A Helical Minibinder for Inosine-5'-Monophosphate Dehydrogenase

A tyrosine was the only aromatic residue at this largely helical site, set among leucines, valines and glutamates. It belonged to the target, inosine-5'-monophosphate dehydrogenase from Chloroflexota, whose sequence here may represent a single domain.

Target: MDKKQVGEIMTSPAIVVGPDMSVSAANALMREKSIRHLPVVDKGRLVGIVSRGDLREATFTEAVNADTYELHFMLNRLTVERLMTRRVYTITADAPLVQAVELLNKHKIASLPVVDAEGQVIGIITESDLLKTLAHYLRQLEATAEAA

Starting binder, 74 residues in a two-helix fold: MVEELLKEIKDLKKRAEDLLEKIKKNGGYATKKEKRELLELFLKLMKAKDKFEEELEKEKKKKKGKGGKKKKKN

Predicted structure:
């Protein structure tokens, strides 16, 4: 289990968006696909990541500052590029799982886009993926301890 | 020592199991703090298991080396 690679646990393929996608469309996509993170890809290159929390925070900020008509207008014009995090930590599919856990823990982030050698996004590994894996790992530890 | 590592693994495993059980009893909703703690325990468990297996392999080499190791002639 601890020798498993990221590619064995990751969500693949990753659902990605372009930088020009509106906040409204990104919200709808996250709801439709039941996902919380969207890597942002421009011309085949990873340029950012946006989370459900990022979109919710922006919506709340605009609602405080605008009437309902202005809010609707603003949300249809705001793009994910305006809200995305540009410093994106990534990992490769052949990386050991322990490295993914270290990165999430060290940087206090909830997801890592998984990239190939060319930098193309091929998947995403999330906090949820790793926590699901933990329960299975605990059962394997019991078996290992008994064999010793 | 292998025994000390085994104690550490058992302690970390129990702490992780207890926290997962608490979350299950609370409808399966983990707080941000609980998720971070689980990831920390997962990291510690993986590192402890690696160290345990490394030390166990060293002990196996000592037993085989003592019984089968000999100097080679040129």
């Amino acid at each position: 289990m601890d020798k498993k690679q990221v590619g064995e646990i990751m969500t693949s393929p990753a659902i990605v968006v372009g930088p020009d996608m509106s906040v409204s469309a990104a919200n709808a996509l996250m709801r439709e696909k039941s996902i919380r993170h969207l890597p942002v890809v421009d011309k085949g290159r990873l340029v950012g990541i946006v989370s459900r929390g990022d979109l919710r925070e922006a919506t709340f900020t605009e609602a405080v500052n605008a009437d309902t008509y202005e809010l609707h207008f603003m949300l249809n014009r705001l793009t994910v590029e305006r809200l995305m995090t540009r410093r994106v930590y990534t990992i490769t599919a052949d990386a050991p799982l322990v490295q993914a856990v270290e990165l999430l823990n060290k940087h206090k982030i909830a997801s890592l886009p998984v990239v190939d050698a060319e930098g193309q996004v091929i998947g995403i590994i999330t906090e949820s993926d790793l926590l699901k894996t933990l329960a299975h790992y605990l059962r394997q530890l019991e078996a290992t301890a008994e064999a010793a | 020592m292998v025994e000390e590592l085994l104690k550490e693994i058992k302690d970390l495993k129990k702490r992780a199991e207890d926290l997962l059980e608490k979350i299950k009893k609370n409808g399966g909703y983990a707080t941000k703090k609980e998720k971070r703690e689980l990831l920390e325990l997962f990291l510690k468990l993986m590192k402890a298991k690696d160290k345990f297996e490394e030390e166990l392999e060293k002990e196996k080499k000592k037993k085989k080396g003592k019984g089968g190791k000999k100097k080679k002639k040129n």

Nothing was assayed; all structures and effects on binding were predicted by a model. Each variant was made from, and compared with, the best design so far, called the template. Replacements always refer to the binder.

1. Ile9→Met + Leu45→Val changed one residue on each helix, both of which had rested against target Leu141. Against the target, the pair made for a far worse predicted binder and was dropped. Met9 kept Leu141, but Val45 met target Tyr137 and Leu138 instead, and binder Met46 lost target Val101. The shorter, branched valine may have disturbed the fit of the second helix.

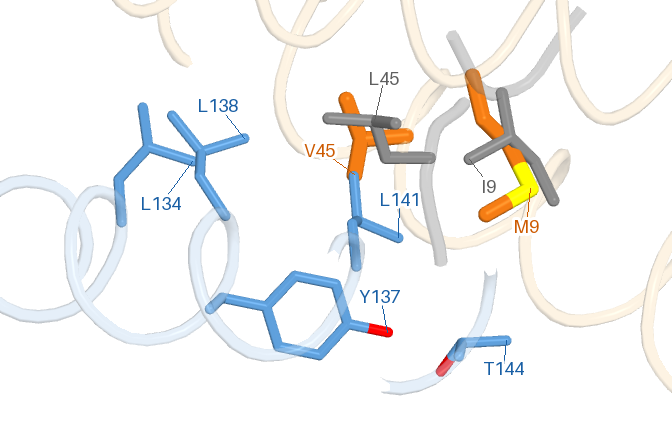
Ile9→Met + Leu45→Val near target Tyr137, Leu138 and Leu141, with old side chains gray, new ones orange and target residues blue. These views use one predicted model apiece and draw its polar contacts as dashes; the description keeps to bonds found in a majority of the models.

2. Leu20→Gln + Leu45→Met altered a leucine that grazed target Leu138 and another that lay against target Leu141. On this prediction, binding would be weaker, so the template stood. Gln20 only brushed target Leu134 and Leu138, while Met45 reached Leu138 as well as Leu141. A polar amide beside leucines, or methionine's greater flexibility, could have outweighed the added contact.

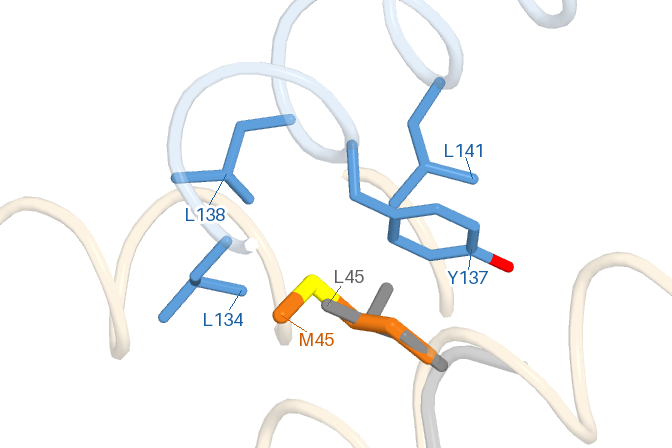
Leu45→Met beside target Leu134, Tyr137, Leu138 and Leu141.

3. Leu38→Glu + Leu39→Asp replaced neighbours on the second helix. Leu38 had touched target Leu131 and Leu134, and Leu39 target Glu127, Leu130 and Leu131. In terms of binding, the variant was presumably far inferior to the template and was discarded. The model could not place it reliably, probably because two carboxylates would have to shed water against leucines, close to the target's own acidic Glu127.

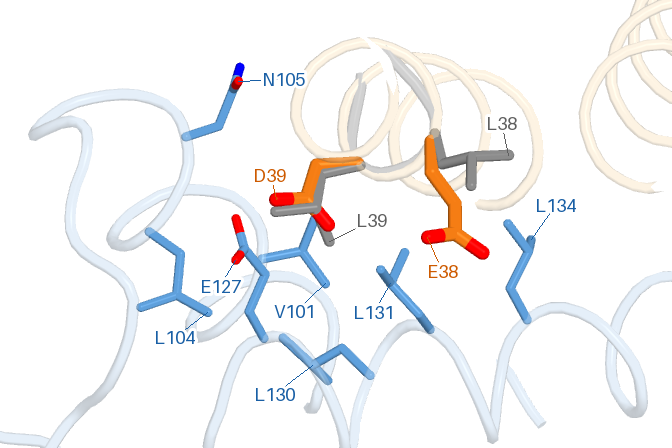
Leu38→Glu + Leu39→Asp, overlaid on the template's pose, near target Glu127, Leu130, Leu131 and Leu134.

4. Leu39→Gln + Leu45→Gln exchanged the leucines facing target Glu127, Leu130 and Leu131 at one position and Leu141 at the other. This made for a much worse binder in the model, and neither was kept. No dependable binding arrangement emerged. Even without charge, amides seemed poor substitutes on a surface with few hydrogen-bond partners.

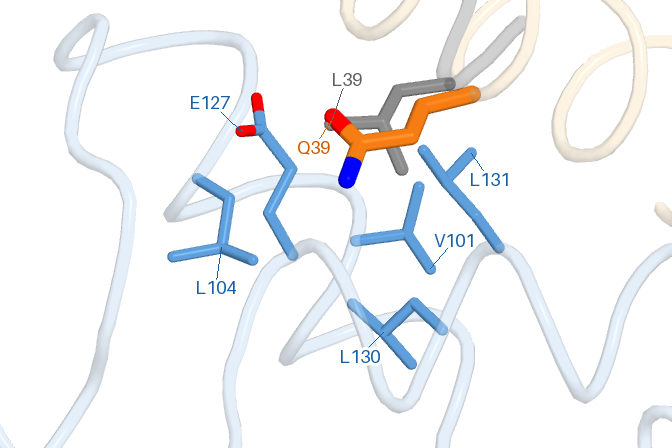
Leu39→Gln, overlaid on the template's pose, near target Glu127, Leu130 and Leu131.

5. Leu6→Gln + Lys47→Glu changed a leucine touching target Ala145 and a lysine salt-bridged to target Glu102. Binding was predicted to weaken, and the template was retained. Neither new residue held a lasting contact, although binder Phe42 gained target Met1 and binder Leu43 gained target Val101. Losing both a nonpolar contact and a charge pair was the likely cost.

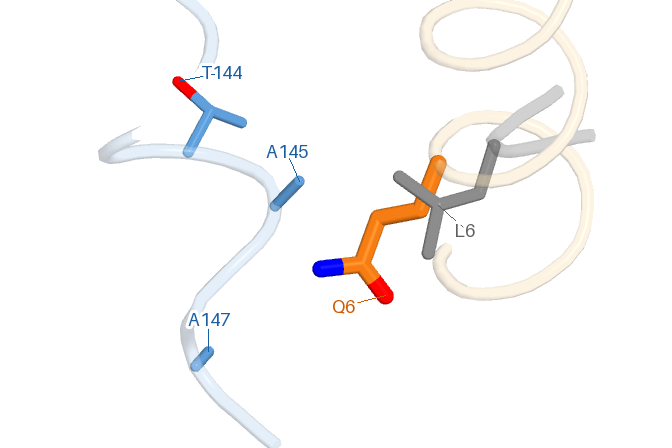
Leu6→Gln near target Thr144, Ala145 and Ala147.

6. Ala16→Met + Lys49→Ile involved a small residue against target Leu138 and a lysine lying along target Tyr137 and Leu141. As a binder, the variant was presumably far below the template and was set aside. Its position on the target was uncertain. Methionine may have crowded a space suited to alanine, or isoleucine may have fitted poorly beside the tyrosine.

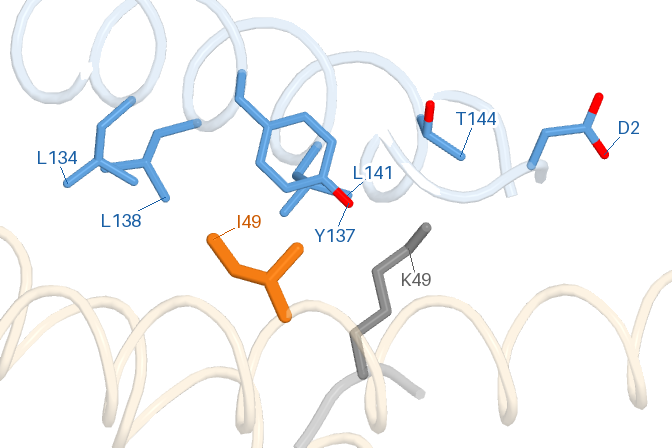
Lys49→Ile near target Tyr137, Leu141 and Thr144.

7. Lys35→Leu + Leu43→Phe changed a lysine touching target Glu127 and Leu131 and a leucine touching target Glu102. The computed result was a far worse binder, so neither was adopted. No trustworthy complex was obtained. Removing a positive charge near Glu127 or forcing in a bulky ring could each have been responsible.

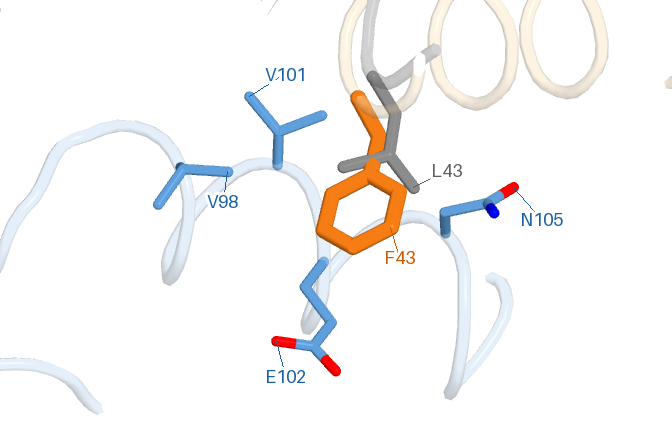
Leu43→Phe near target Val98, Val101, Glu102 and Asn105.

8. Leu39→Met + Phe52→Gly altered the leucine against target Glu127, Leu130 and Leu131 and the ring against target Ala148. On this prediction, binding would be much weaker, and the template stayed. The model found no convincing placement. Glycine removes a side chain and tends to loosen helices, so methionine could not be blamed alone.

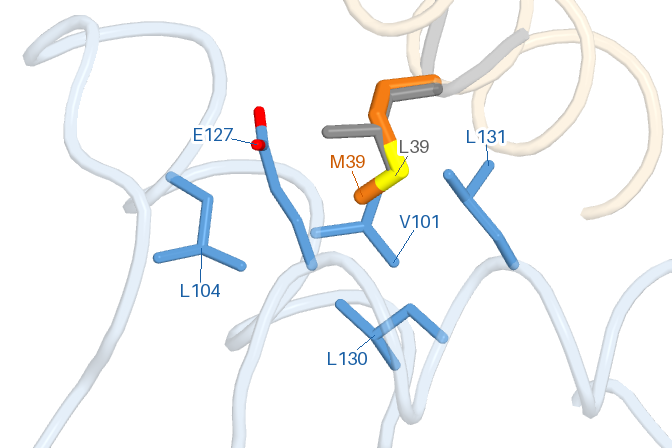
Leu39→Met near target Glu127, Leu130 and Leu131.

9. Leu20→Phe + Met46→Ile replaced the leucine skimming target Leu138 and a methionine spanning target Val98, Val101 and Tyr137. In terms of binding, the variant was presumably superior, and it became the template. Phe20 covered target Leu134, Ala135 and Leu138. Ile46 kept only Val98 of its three partners, while binder Leu43 picked up Val101. The ring plausibly filled a nonpolar space that leucine had left open, though the two effects were not separated.

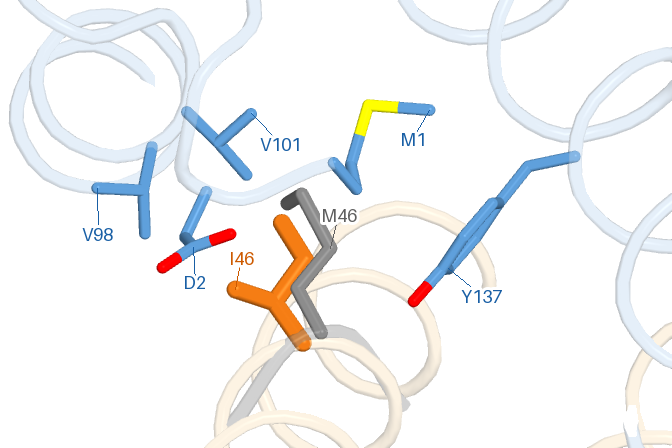
Met46→Ile near target Val98, Val101 and Tyr137.

10. Lys49→Asn + Asp50→Ala changed a lysine that now touched only target Leu141 and an aspartate close to the like charge of target Asp2. The pair made for a better predicted binder, and both entered the template. Asn49 kept Leu141 and hydrogen-bonded to target Tyr137, while Ala50 settled against Asp2. Binder Leu6 gained contact with target Ala145, and binder Leu43 lost target Val101. The new hydrogen bond, relief of repulsion, or both probably helped.

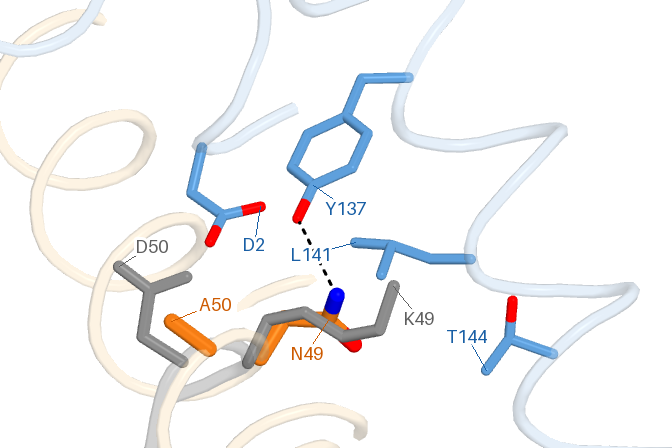
Lys49→Asn + Asp50→Ala beside target Asp2, Tyr137 and Leu141.

11. Leu39→Ile + Lys71→Ile changed the leucine facing target Glu127, Leu130 and Leu131 and a lysine with no regular target partner. Predicted binding was essentially no different, so the template was kept. Ile39 retained all three contacts and added target Asn105, while Ile71 stayed off the interface. Binder Leu43 gained target Val101 and Asn105, but binder Ile46 and Ala50 lost target Asp2. The isomer apparently preserved the nonpolar fit.

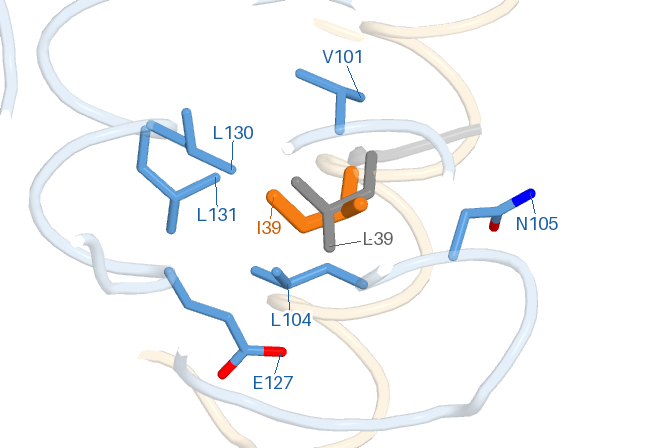
Leu39→Ile near target Asn105, Glu127, Leu130 and Leu131.

12. Lys13→Arg + Leu19→Thr altered a lysine lying across target Leu138, Leu141 and Glu142 and a leucine outside the interface. The variant presumably bound on par with the template and was not carried forward. Arg13 met the same partners, as suited another long, positive side chain, and Thr19 had none. Binder Leu6, Ile9 and Leu45 lost their contacts with target Ala145 or Leu141 at no evident cost.

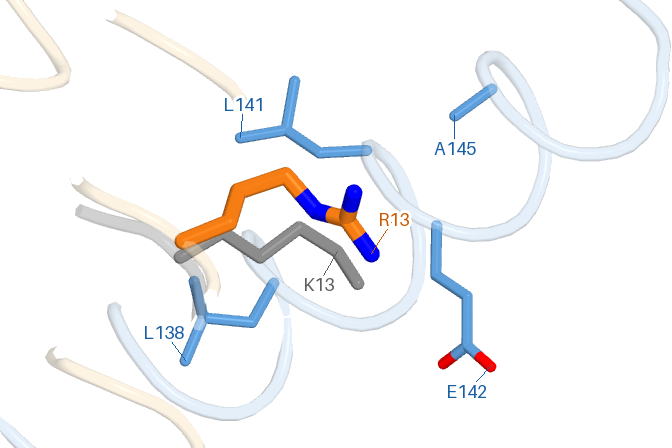
Lys13→Arg beside target Leu138, Leu141 and Glu142.

13. Lys32→Arg + Glu40→Ser replaced a lysine without a consistent contact and a glutamate hydrogen-bonded to target Asn105. This made for a practically unchanged binder in the model, and the template remained. Arg32 found no partner, and Ser40 only grazed Asn105. The hydrogen bond was perhaps worth little because water could replace it.

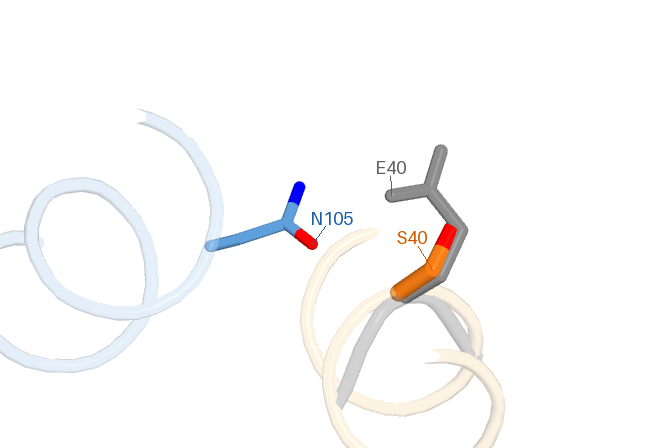
Glu40→Ser beside target Asn105.

14. Glu8→Arg + Arg36→Asp reversed two charges. Glu8 had no stable target contact, whereas Arg36 lay against target Lys108 and hydrogen-bonded to its backbone. On this prediction, binding would be weaker, and both were dropped. Arg8 remained unengaged, and Asp36 gave up Lys108 and sat near target Glu127. The lost bond and new repulsion offered a likely explanation.

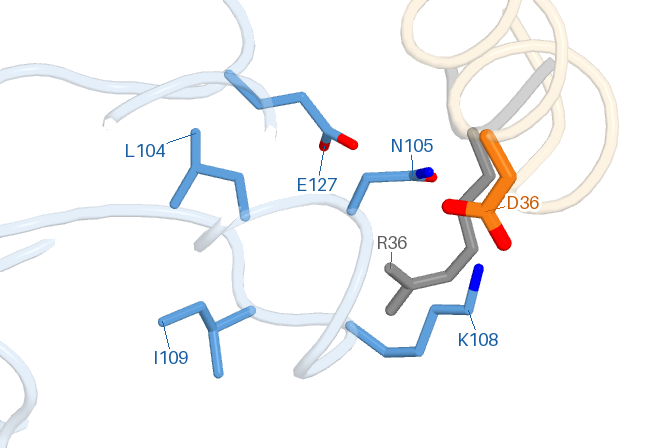
Arg36→Asp near target Lys108 and Glu127.

15. Glu17→Ile + Leu39→Ile changed a glutamate near the like-charged target Glu142 and the leucine against target Glu127, Leu130 and Leu131. In terms of binding, the variant was presumably far inferior, and the template held. Ile39 made the same contacts as in variant 11, which cast suspicion on Ile17. That residue took up target Leu138, while binder Ala16 lost it and binder Leu6 and Ile9 lost target Ala145 and Leu141. The first helix may have shifted, outweighing any relief of repulsion.

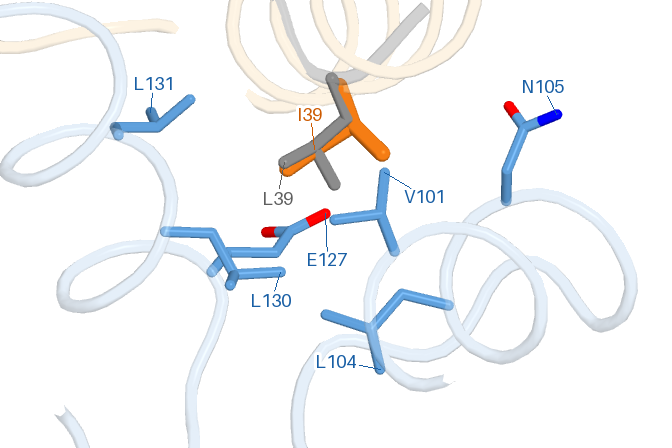
Leu39→Ile among target Val101, Asn105, Glu127, Leu130 and Leu131.

16. Arg36→Asp + Lys70→Ile changed the arginine bonded to target Lys108 and a lysine away from the interface. The pair made for a worse predicted binder and was not kept. Asp36 again lay near target Glu127, and Ile70 found no steady partner. Two similar results with different accompanying replacements pointed to position 36 as the cause.

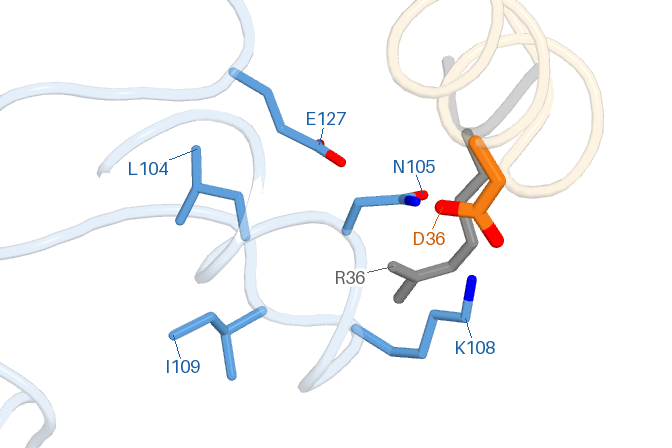
Arg36→Asp near target Asn105, Lys108 and Glu127.

17. Phe42→Ile + Lys47→Glu replaced a ring surrounded by target Met1, Val101, Leu130, Thr133, Leu134 and Tyr137, and the lysine paired with target Glu102. Binding was expected to be far weaker, so the template continued. The model could not settle on a bound arrangement. Lys47→Glu had accompanied a milder decline in variant 5, suggesting that isoleucine added harm by underfilling the ring's pocket.

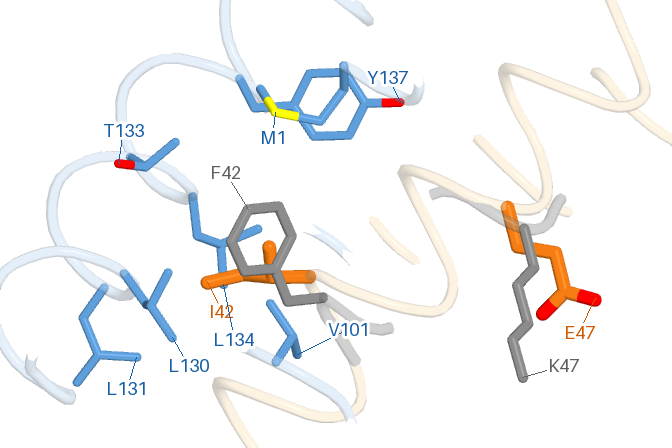
Phe42→Ile + Lys47→Glu, overlaid on the template's pose, with target Val101, Leu130, Leu134 and Tyr137.

18. Leu6→Tyr + Ile46→Met changed the leucine on target Ala145 and the isoleucine touching target Met1, Asp2 and Val98. The variant presumably bound about as well as the template, which was retained. Tyr6 kept Ala145, and Met46 traded Asp2 for target Val101. That methionine could return without evident cost suggested, without proving, that Phe20 had driven the gain in variant 9.

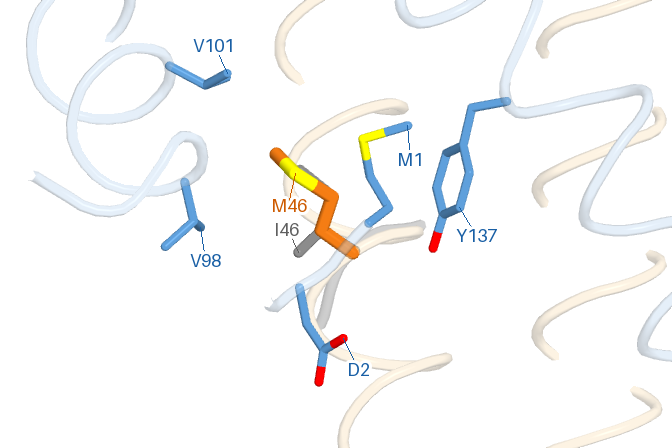
Ile46→Met near target Met1, Asp2, Val98 and Val101.

The best design was variant 10, carrying Leu20→Phe + Met46→Ile + Lys49→Asn + Asp50→Ala. It was predicted to bind far better than the starting design, with a confidently modelled interface.

Final binder: MVEELLKEIKDLKKRAEDLFEKIKKNGGYATKKEKRELLELFLKLIKANAKFEEELEKEKKKKKGKGGKKKKKN

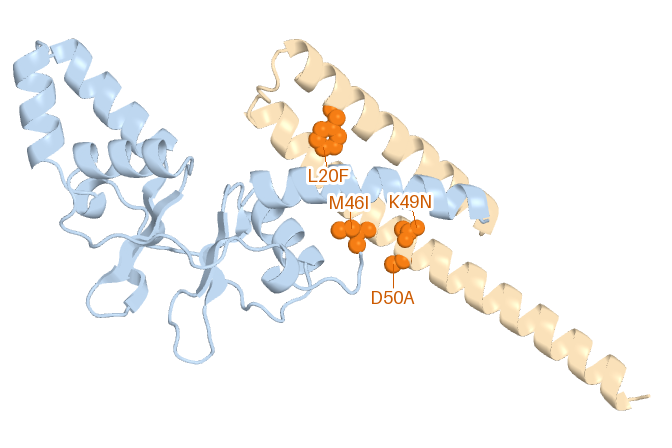
The final complex, with the target pale blue, the binder pale orange and side chains that differ from the start as orange spheres.

The predictions favored a nonpolar core against the target's helix from Glu127 to Ala145, though paired replacements left individual roles inferred. Binder Phe42 filled the pocket beside target Tyr137, and Phe20 covered target Leu134, Ala135 and Leu138. Around these rings, the binder was best served by leucine at 38 and 45, leucine or isoleucine at 39, isoleucine or methionine at 46, and a small alanine at 16.

At the rim, the model favored binder Arg36 reaching the backbone of target Lys108, Lys47 pairing with target Glu102, Asn49 bonding to target Tyr137, and an uncharged residue at 50 beside target Asp2. Binder position 13 accepted lysine or arginine, and the hydrogen bond from 40 seemed dispensable. The changes to avoid were polar or acidic side chains in the leucine patch, acids at 36 or 47, a smaller residue at 42, and probably isoleucine at 17, even though it removed a like-charge pair.